The starting design was a 64-residue helical minibinder directed at a type VI secretion system amidase immunity protein from Xenorhabdus. Modelling could not place it on the target with confidence. All structures and effects on binding described here were computed, not measured, and may be mistaken.

Target sequence: MKRLLLPLFLIPFFSYAAHANINKTAETYCDLFGKASVDAFKTNDSPDVIAQRVFSKLNYKGFDLKEIHSNKDEFIASIKQTVTEVRKNKRTFPNNQNFDESLDKSVKACKEKTRHALSQSIK

Starting design: MKREEFKRLLERLKDVDPEEFERRFEEFMERFKEKSNNPPEAGLVALYYFLGGLFYMIKEAREQ

Predicted starting complex, target first:
């Protein structure tokens, strides 16, 4: 029975799943946009190629964009915007290590701020 | 938040400083909490924070 996983025993799991969805969303988006930024900085791949590769990683993680009221076209467009901004400013960073360290801080902050903001929305 | 409003906000964020970003985000979240009968648009929130952080790190690097 497909619904055996939903009995009353799973009510605490729904509460944990809601928190897990917040954490999964913050982790997934911030990590994948970080990945796109690394690819934009370190490769010459087109924004389209990078966006398709990152979208494939999103799918591999089993992330359903419809659950957050988004879609593939919006995700692709957002990645391409990120790639464009990184490349317009590539010279601002003196080397790969400087970029990686700055980006790592930004990705961590992205996750923490997103988790906090979404947790406040659940009350 | 409507997608068009979010896209316009993102276009305006590329030159804002971190304090302006945080202020605008707090205003957005306050309105969202008042009208949150729907699940939050977590992807847009994460994207908003990521782009803000990206613009901040670019500005800091320019000042080095």
């Amino acid at each position: 029975m497909k619904r055996l996983l939903l009995p009353l025993f799973l009510i605490p799991f729904f509460s944990y799943a809601a928190h897990a969805n917040i954490n999964k969303t913050a982790e997934t988006y911030c990590d994948l946009f970080g990945k796109a930024s690394v690819d934009a900085f370190k490769t010459n791949d087109s924004p389209d190629v990078i966006a398709q590769r990152v979208f494939s990683k999103l799918n591999y993680k089993g992330f359903d964009l419809k659950e957050i009221h988004s879609n593939k076209d919006e995700f692709i467009a957002s990645i391409k915007q990120t790639v464009t901004e990184v490349r317009k400013n590539k010279r601002t960073f003196p080397n790969n290590q400087n970029f990686d360290e700055s980006l790592d801080k930004s990705v961590k902050a992205c996750k923490e701020k997103t988790r906090h903001a979404l947790s406040q929305s659940i009350k | 938040m409507k997608r068009e409003e979010f896209k316009r906000l993102l276009e305006r964020l590329k030159d804002v400083d971190p304090e302006e970003f945080e202020r605008r985000f707090e205003e957005f979240m306050e309105r969202f909490k008042e009208k949150s009968n729907n699940p939050p648009e977590a992807g847009l929130v994460a994207l908003y924070y990521f782009l803000g952080g990206l613009f901040y790190m670019i500005k800091e690097a320019r000042e080095q």

Each variant was made from the baseline, the best design up to that point, and compared with it.

## A42P

A42P, at the start of binder helix 3, was predicted to be strongly beneficial and became the baseline. The binder now had a defined pose, with P42 resting against target I68, H69, A117 and L118. Proline is well suited to the first turn of a helix, so it may have steadied that turn while offering a compact nonpolar surface.

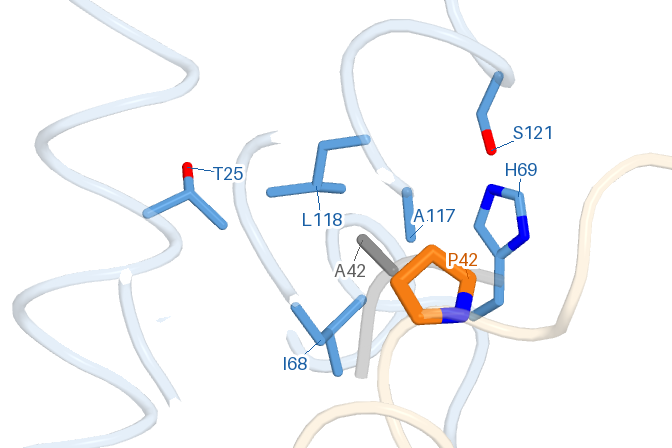
A42P near target I68, H69, A117 and L118, with the old side chain in gray, the new one in orange and target residues in blue. In every panel, a dashed line is a polar contact in that particular model; the discussion ignores those that don't recur across predictions.

## I58P

Replacing I58 in helix 3 with proline was predicted to be deleterious. The isoleucine had lain against target N89, T92 and F93, whereas proline made no lasting contact, and binder M57 lost target K105. New hydrogen bonds from binder R3 and F50 did not compensate. This far into a helix, proline probably disturbed the backbone as well as removing useful packing.

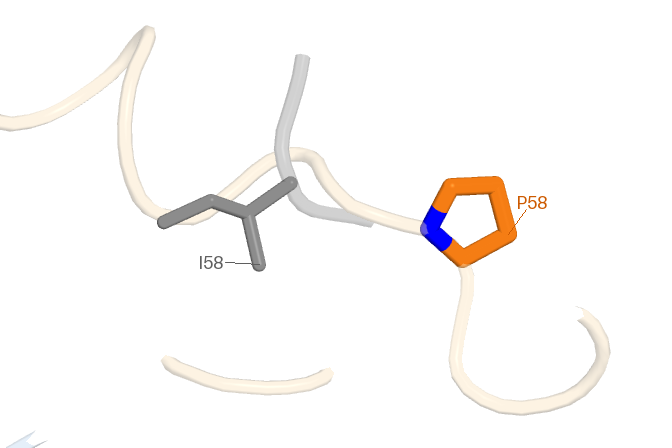
I58P, with the old binder laid onto the new pose and no target residue near enough to draw.

## L44F

The prediction for L44F, early in helix 3, was strongly deleterious. Both side chains only grazed target E74, so the larger ring added no packing. Elsewhere, binder F50 lost target S37, while binder E41 and R62 gained contacts. These shifts did not clearly explain the size of the penalty.

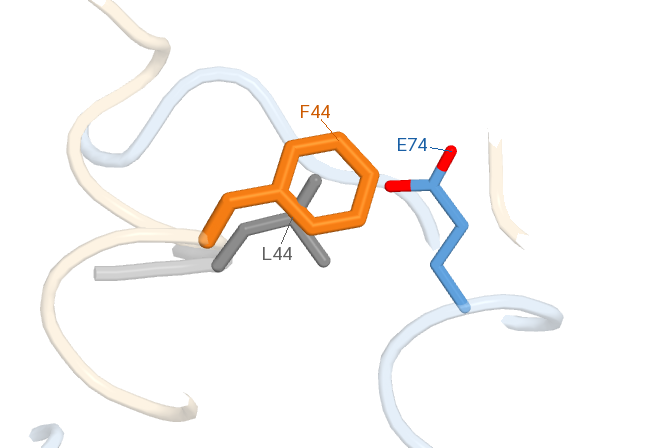
L44F beside target E74.

## R3V and M57S

Together, R3V in helix 1 and M57S in helix 3 were predicted to be beneficial, and both were carried forward. Valine gave up the arginine's salt bridge with target E74 and just brushed target Q81. Serine kept the methionine's contact with target S102 but not with K105.

Binder K7 also settled against target Q81 and binder R62 hydrogen-bonded to target N89, while binder F50 and L54 lost some packing. Neither replacement could be credited alone, but the salt bridge appeared dispensable.

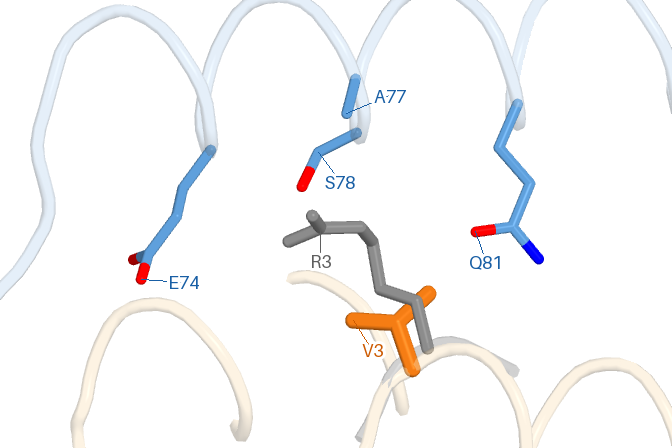
R3V with target E74, A77, S78 and Q81.

## P39E

P39E, in the loop before helix 3, was predicted to be beneficial and joined the baseline. Proline had leaned on target Q120 and S121, while glutamate had no stable partner. The contacts therefore did not explain the gain, though a more flexible, water-friendly residue may have suited this loop.

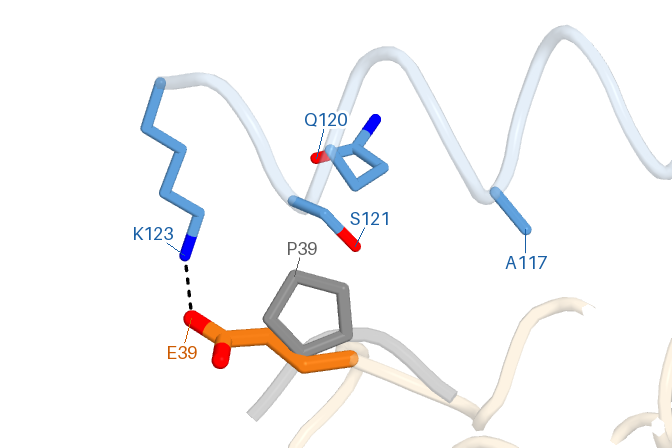
P39E near target A117, Q120, S121 and K123.

## G53V and L54T

The paired helix 3 replacements G53V and L54T were predicted to be strongly deleterious. Glycine had only skimmed target S106, whereas valine pressed against target K105, S106 and A109. Threonine kept the leucine's backbone hydrogen bond to S106 and added another.

However, binder A46 lost target T114, and binder K14 approached the like-charged target K88. Adjacent beta-branched residues may have strained the helix or altered its seating, but their effects could not be separated.

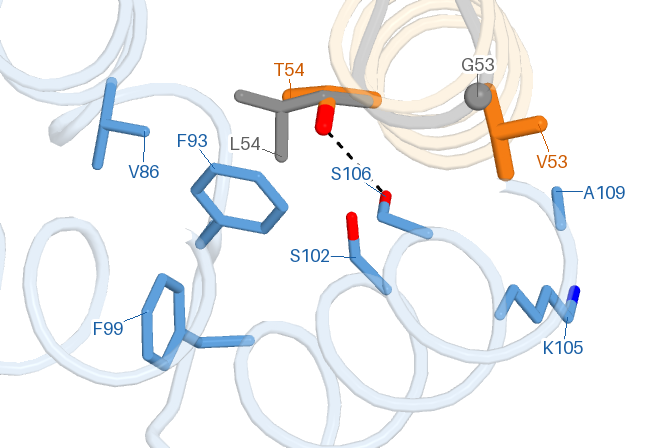
G53V and L54T among target V86, F93, F99, S102, K105, S106 and A109.

## L54K

On its own, L54K was predicted to be strongly deleterious. The baseline had a hydrogen bond from the L54 backbone to target S106, but the variant could not be positioned reliably at all. The site lay near target V86, F93 and F99, a nonpolar neighbourhood that probably accommodated a charge poorly.

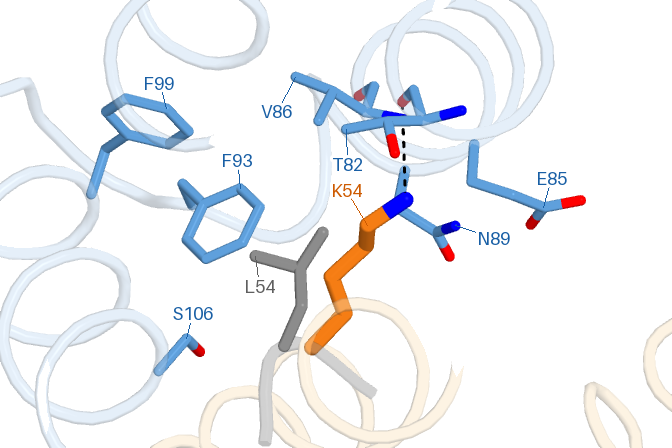
L54K with target T82, E85, V86, N89, F93, F99 and S106.

## L47H

A strongly deleterious effect was predicted for L47H in helix 3. Histidine retained the leucine's packing against target F33 and S78, reached target Q81, and hydrogen-bonded to both S78 and Q81. Binder E11 also drew near the like-charged target E85. The new bonds may not have repaid the cost of taking a polar ring out of water and placing it beside F33.

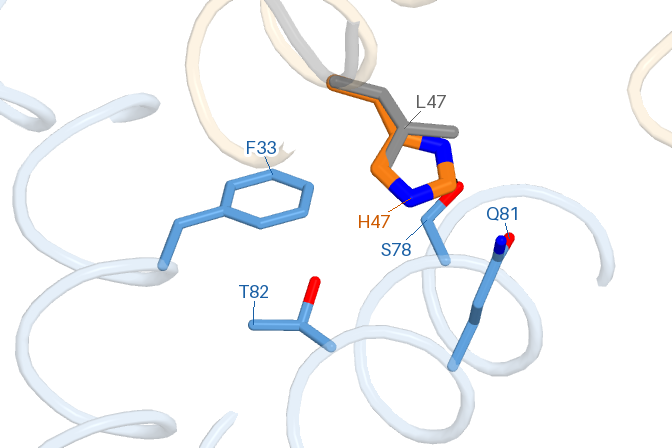
L47H with target F33, S78, Q81 and T82.

## A61L

Near the end of helix 3, A61L was predicted to be beneficial, and it entered the baseline. Alanine had reached only target T92, while leucine also covered target F93 and N98, plausibly filling spare room beside the aromatic ring.

Binder L10 and L44 gained packing against target E85 and E74, respectively. The gain came despite binder R62 losing target T92 and binder E41 moving close to the like-charged E74.

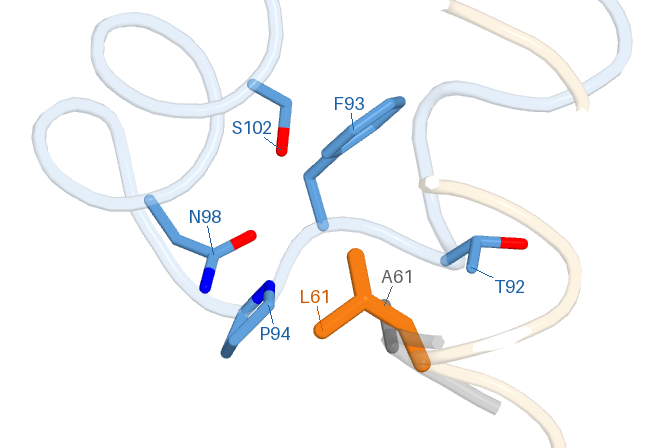
A61L with target T92, F93, P94, N98 and S102.

## F50L

F50L, in the middle of helix 3, was predicted to be strongly deleterious. Phenylalanine had filled a pocket lined by target F33, G34, T82, L103, S106, V107 and C110. Leucine no longer reached G34, T82 or L103, suggesting that it was too small for the space.

Binder V3, L10 and L44 also lost their contacts with target Q81, E85 and E74, respectively, and binder E11 and K14 approached like charges on the target.

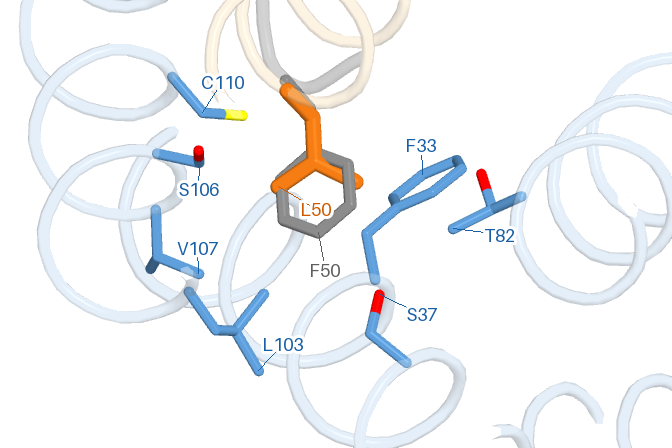
F50L among target F33, S37, T82, L103, S106, V107 and C110.

## L54F

For L54F, the predicted effect was strongly deleterious. The backbone hydrogen bond to target S106 remained, and the ring added packing against target V86 and F93. However, binder L61 lost target N98, and the V3 and L44 contacts disappeared. The ring may have been bulky enough to shift the helix. Taken with the lysine result, this suggested that both size and nonpolar character mattered here.

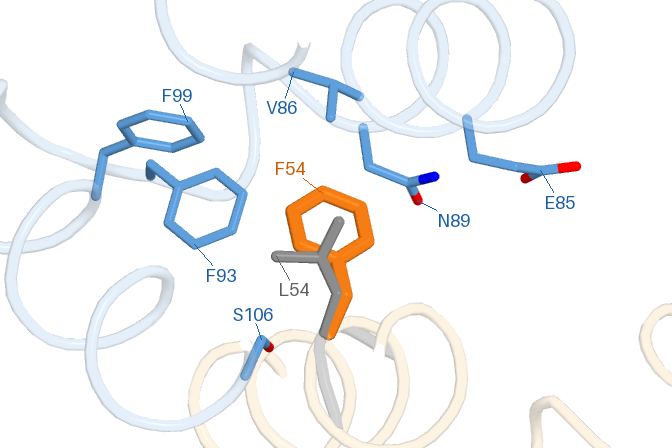
L54F with target E85, V86, N89, F93, F99 and S106.

## L47H with L61 present

Tried on the baseline that now carried L61, L47H was again predicted to be strongly deleterious. Histidine touched target F33 and S78, as leucine had, along with Q81, but this time hydrogen-bonded only to S78. Binder V3, L10 and L44 lost their packing. The repeat supported the inference that this site preferred a nonpolar side chain.

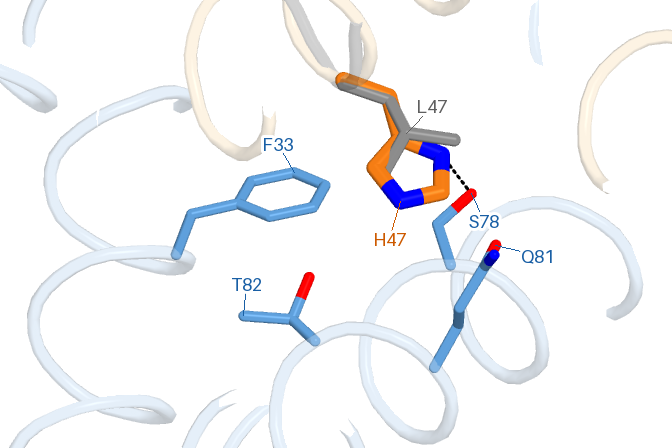
L47H beside target F33, S78, Q81 and T82.

## A46G

Removing a methyl group from helix 3 with A46G was predicted to be strongly deleterious. Alanine had nestled against target Y29 and T114, while glycine made only glancing contact with target C110 and T114. Binder G43 and L54 gained contacts, but binder K7 and L44 lost theirs. Glycine probably left a small gap and also made the helix less stable.

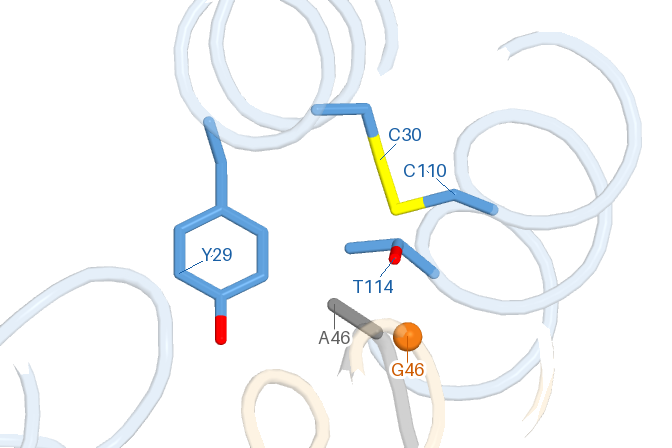
A46G with target Y29, C30, C110 and T114.

## V45I and Y49E

In combination, V45I and Y49E in helix 3 were predicted to be strongly deleterious. Valine had touched target K113 and A117, but isoleucine kept only K113. Glutamate lay against K113 as the tyrosine had, without forming a salt bridge despite the opposite charges. The binder's V3, L10 and L44 contacts were also lost. Poorer fit at position 45, loss of the aromatic surface at 49, or both could have been responsible.

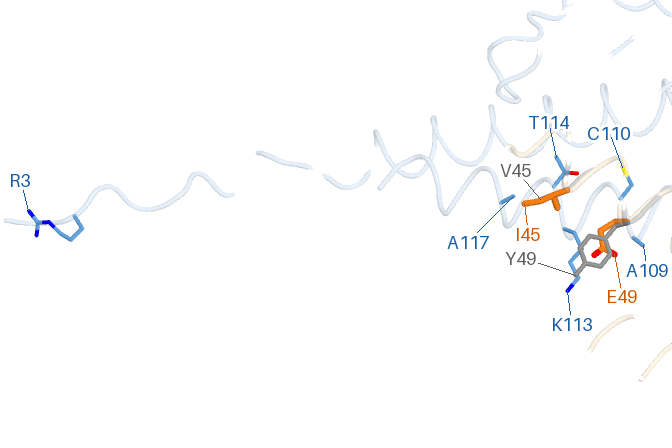
V45I and Y49E near target A109, C110, K113, T114 and A117.

## N38A

The loop replacement N38A was predicted to be strongly deleterious. Asparagine had only brushed target Q120, and alanine had no consistent contact. Binder E39 picked up Q120, while binder V3, L10 and L44 lost their partners.

So faint an original contact did not explain the penalty, though asparagine may have helped shape the loop. The losses at V3, L10 and L44 recurred across unrelated replacements, so they said little about any one cause.

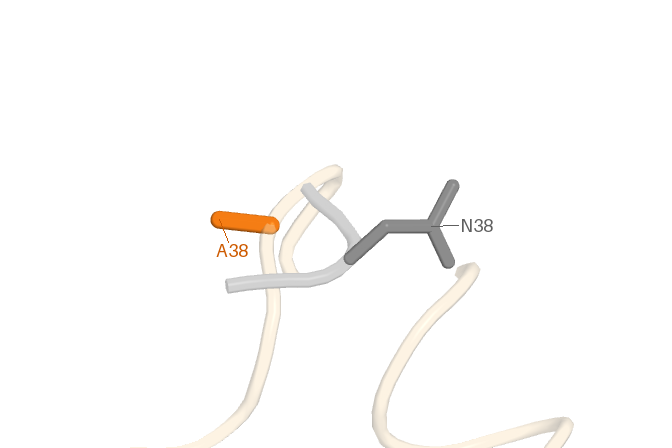
N38A, with no target residue close enough to be shown.

## P42I

Exchanging P42 for isoleucine was predicted to be strongly deleterious. Isoleucine met the same target residues, I68, H69, A117 and L118, although nearby binder V45 lost A117. Since both alanine and isoleucine fared far worse than proline here, its advantage probably lay in its ring shape and backbone restraint more than in nonpolar contact alone.

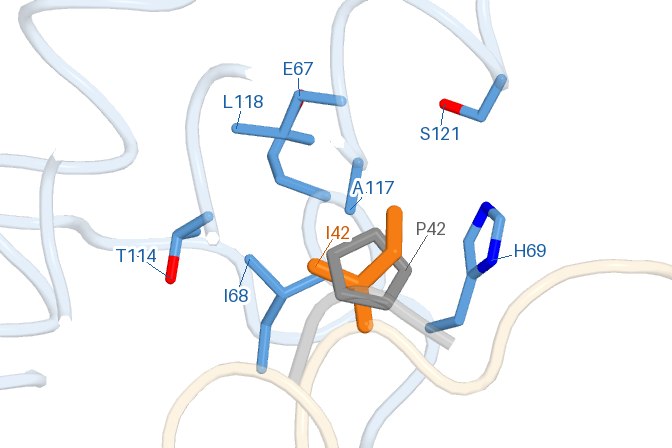
P42I with target I68, H69, T114, A117, L118 and S121.

## P40N

P40N, in the loop before helix 3, had a strongly deleterious predicted effect. Proline had made only light contact with target A117 and Q120. Asparagine hydrogen-bonded to target S121 and the A117 backbone, and its own backbone bonded to target H69. These additions did not account for the outcome, which may instead have reflected the loss of proline's stiffness.

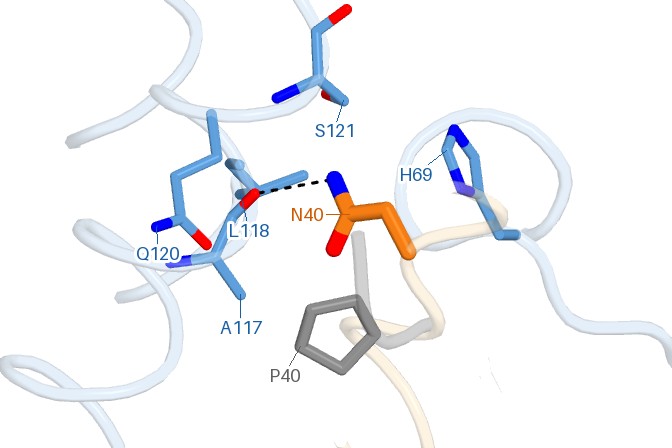
P40N with target H69, A117, L118, Q120 and S121.

## E41Y and L54F

Combining E41Y in the loop with L54F in helix 3 was predicted to be strongly deleterious. Tyrosine removed the glutamate's like-charge approach to target E74 but largely gave up its packing against target H69. Phenylalanine again reached target V86 and F93 and kept the backbone bond to S106. L54F had already carried a large penalty alone, so E41Y did not rescue it, and the tyrosine's own effect remained unknown.

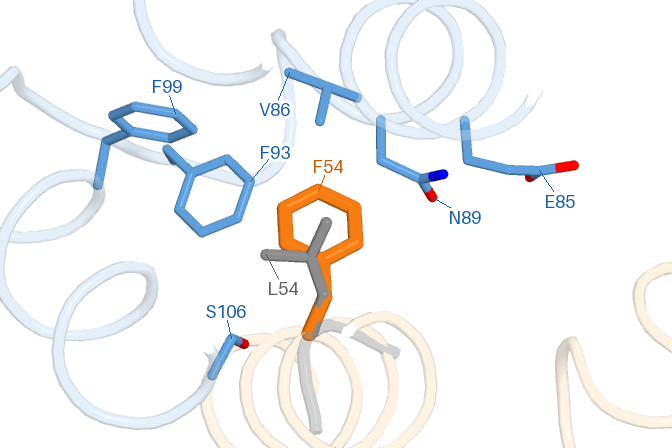
L54F among target E85, V86, N89, F93, F99 and S106.

## The resulting design

The best design overall carried R3V, P39E, A42P, M57S and A61L. It was predicted to be far better than the starting design, with a confidently modelled interface.

Final design: MKVEEFKRLLERLKDVDPEEFERRFEEFMERFKEKSNNEPEPGLVALYYFLGGLFYSIKELREQ

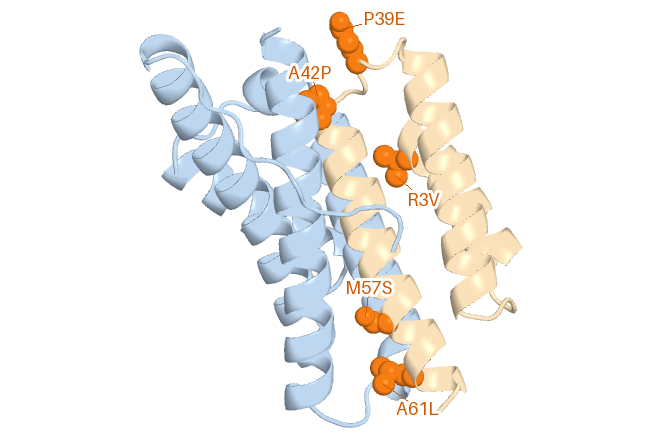
The whole final complex, with the target in pale blue, the binder in pale orange and side chains that differ from the start as orange spheres.

## What the target wanted from a binder

The predictions favored an interface carried by binder helix 3. At its start, they favored proline at 42 against target I68, H69, A117 and L118, with the neighbouring G43 backbone hydrogen-bonded to that of I68. In the middle, they favored a small alanine at 46 against target Y29 and T114, leucine at 47 beside target F33, and a large aromatic ring at 50 in the pocket between target F33, T82, L103 and C110. Leucine was preferred at 54, and nonpolar I58 and L61 covered the patch around target T92 and F93.

Binder V45 and Y49 lay against target K113 and were best kept, though they were only tested together. Helix 1 added peripheral packing around target Q81 and E85. In the loop, the predictions favored retaining N38 and P40, with glutamate at 39.

They disfavored proline at 58, smaller side chains at 46 and 50, aromatic bulk at 44 and 54, histidine at 47 and lysine at 54. Extra hydrogen bonds repeatedly came with worse predicted outcomes, so the evidence pointed toward well-fitted nonpolar side chains on a stable helix.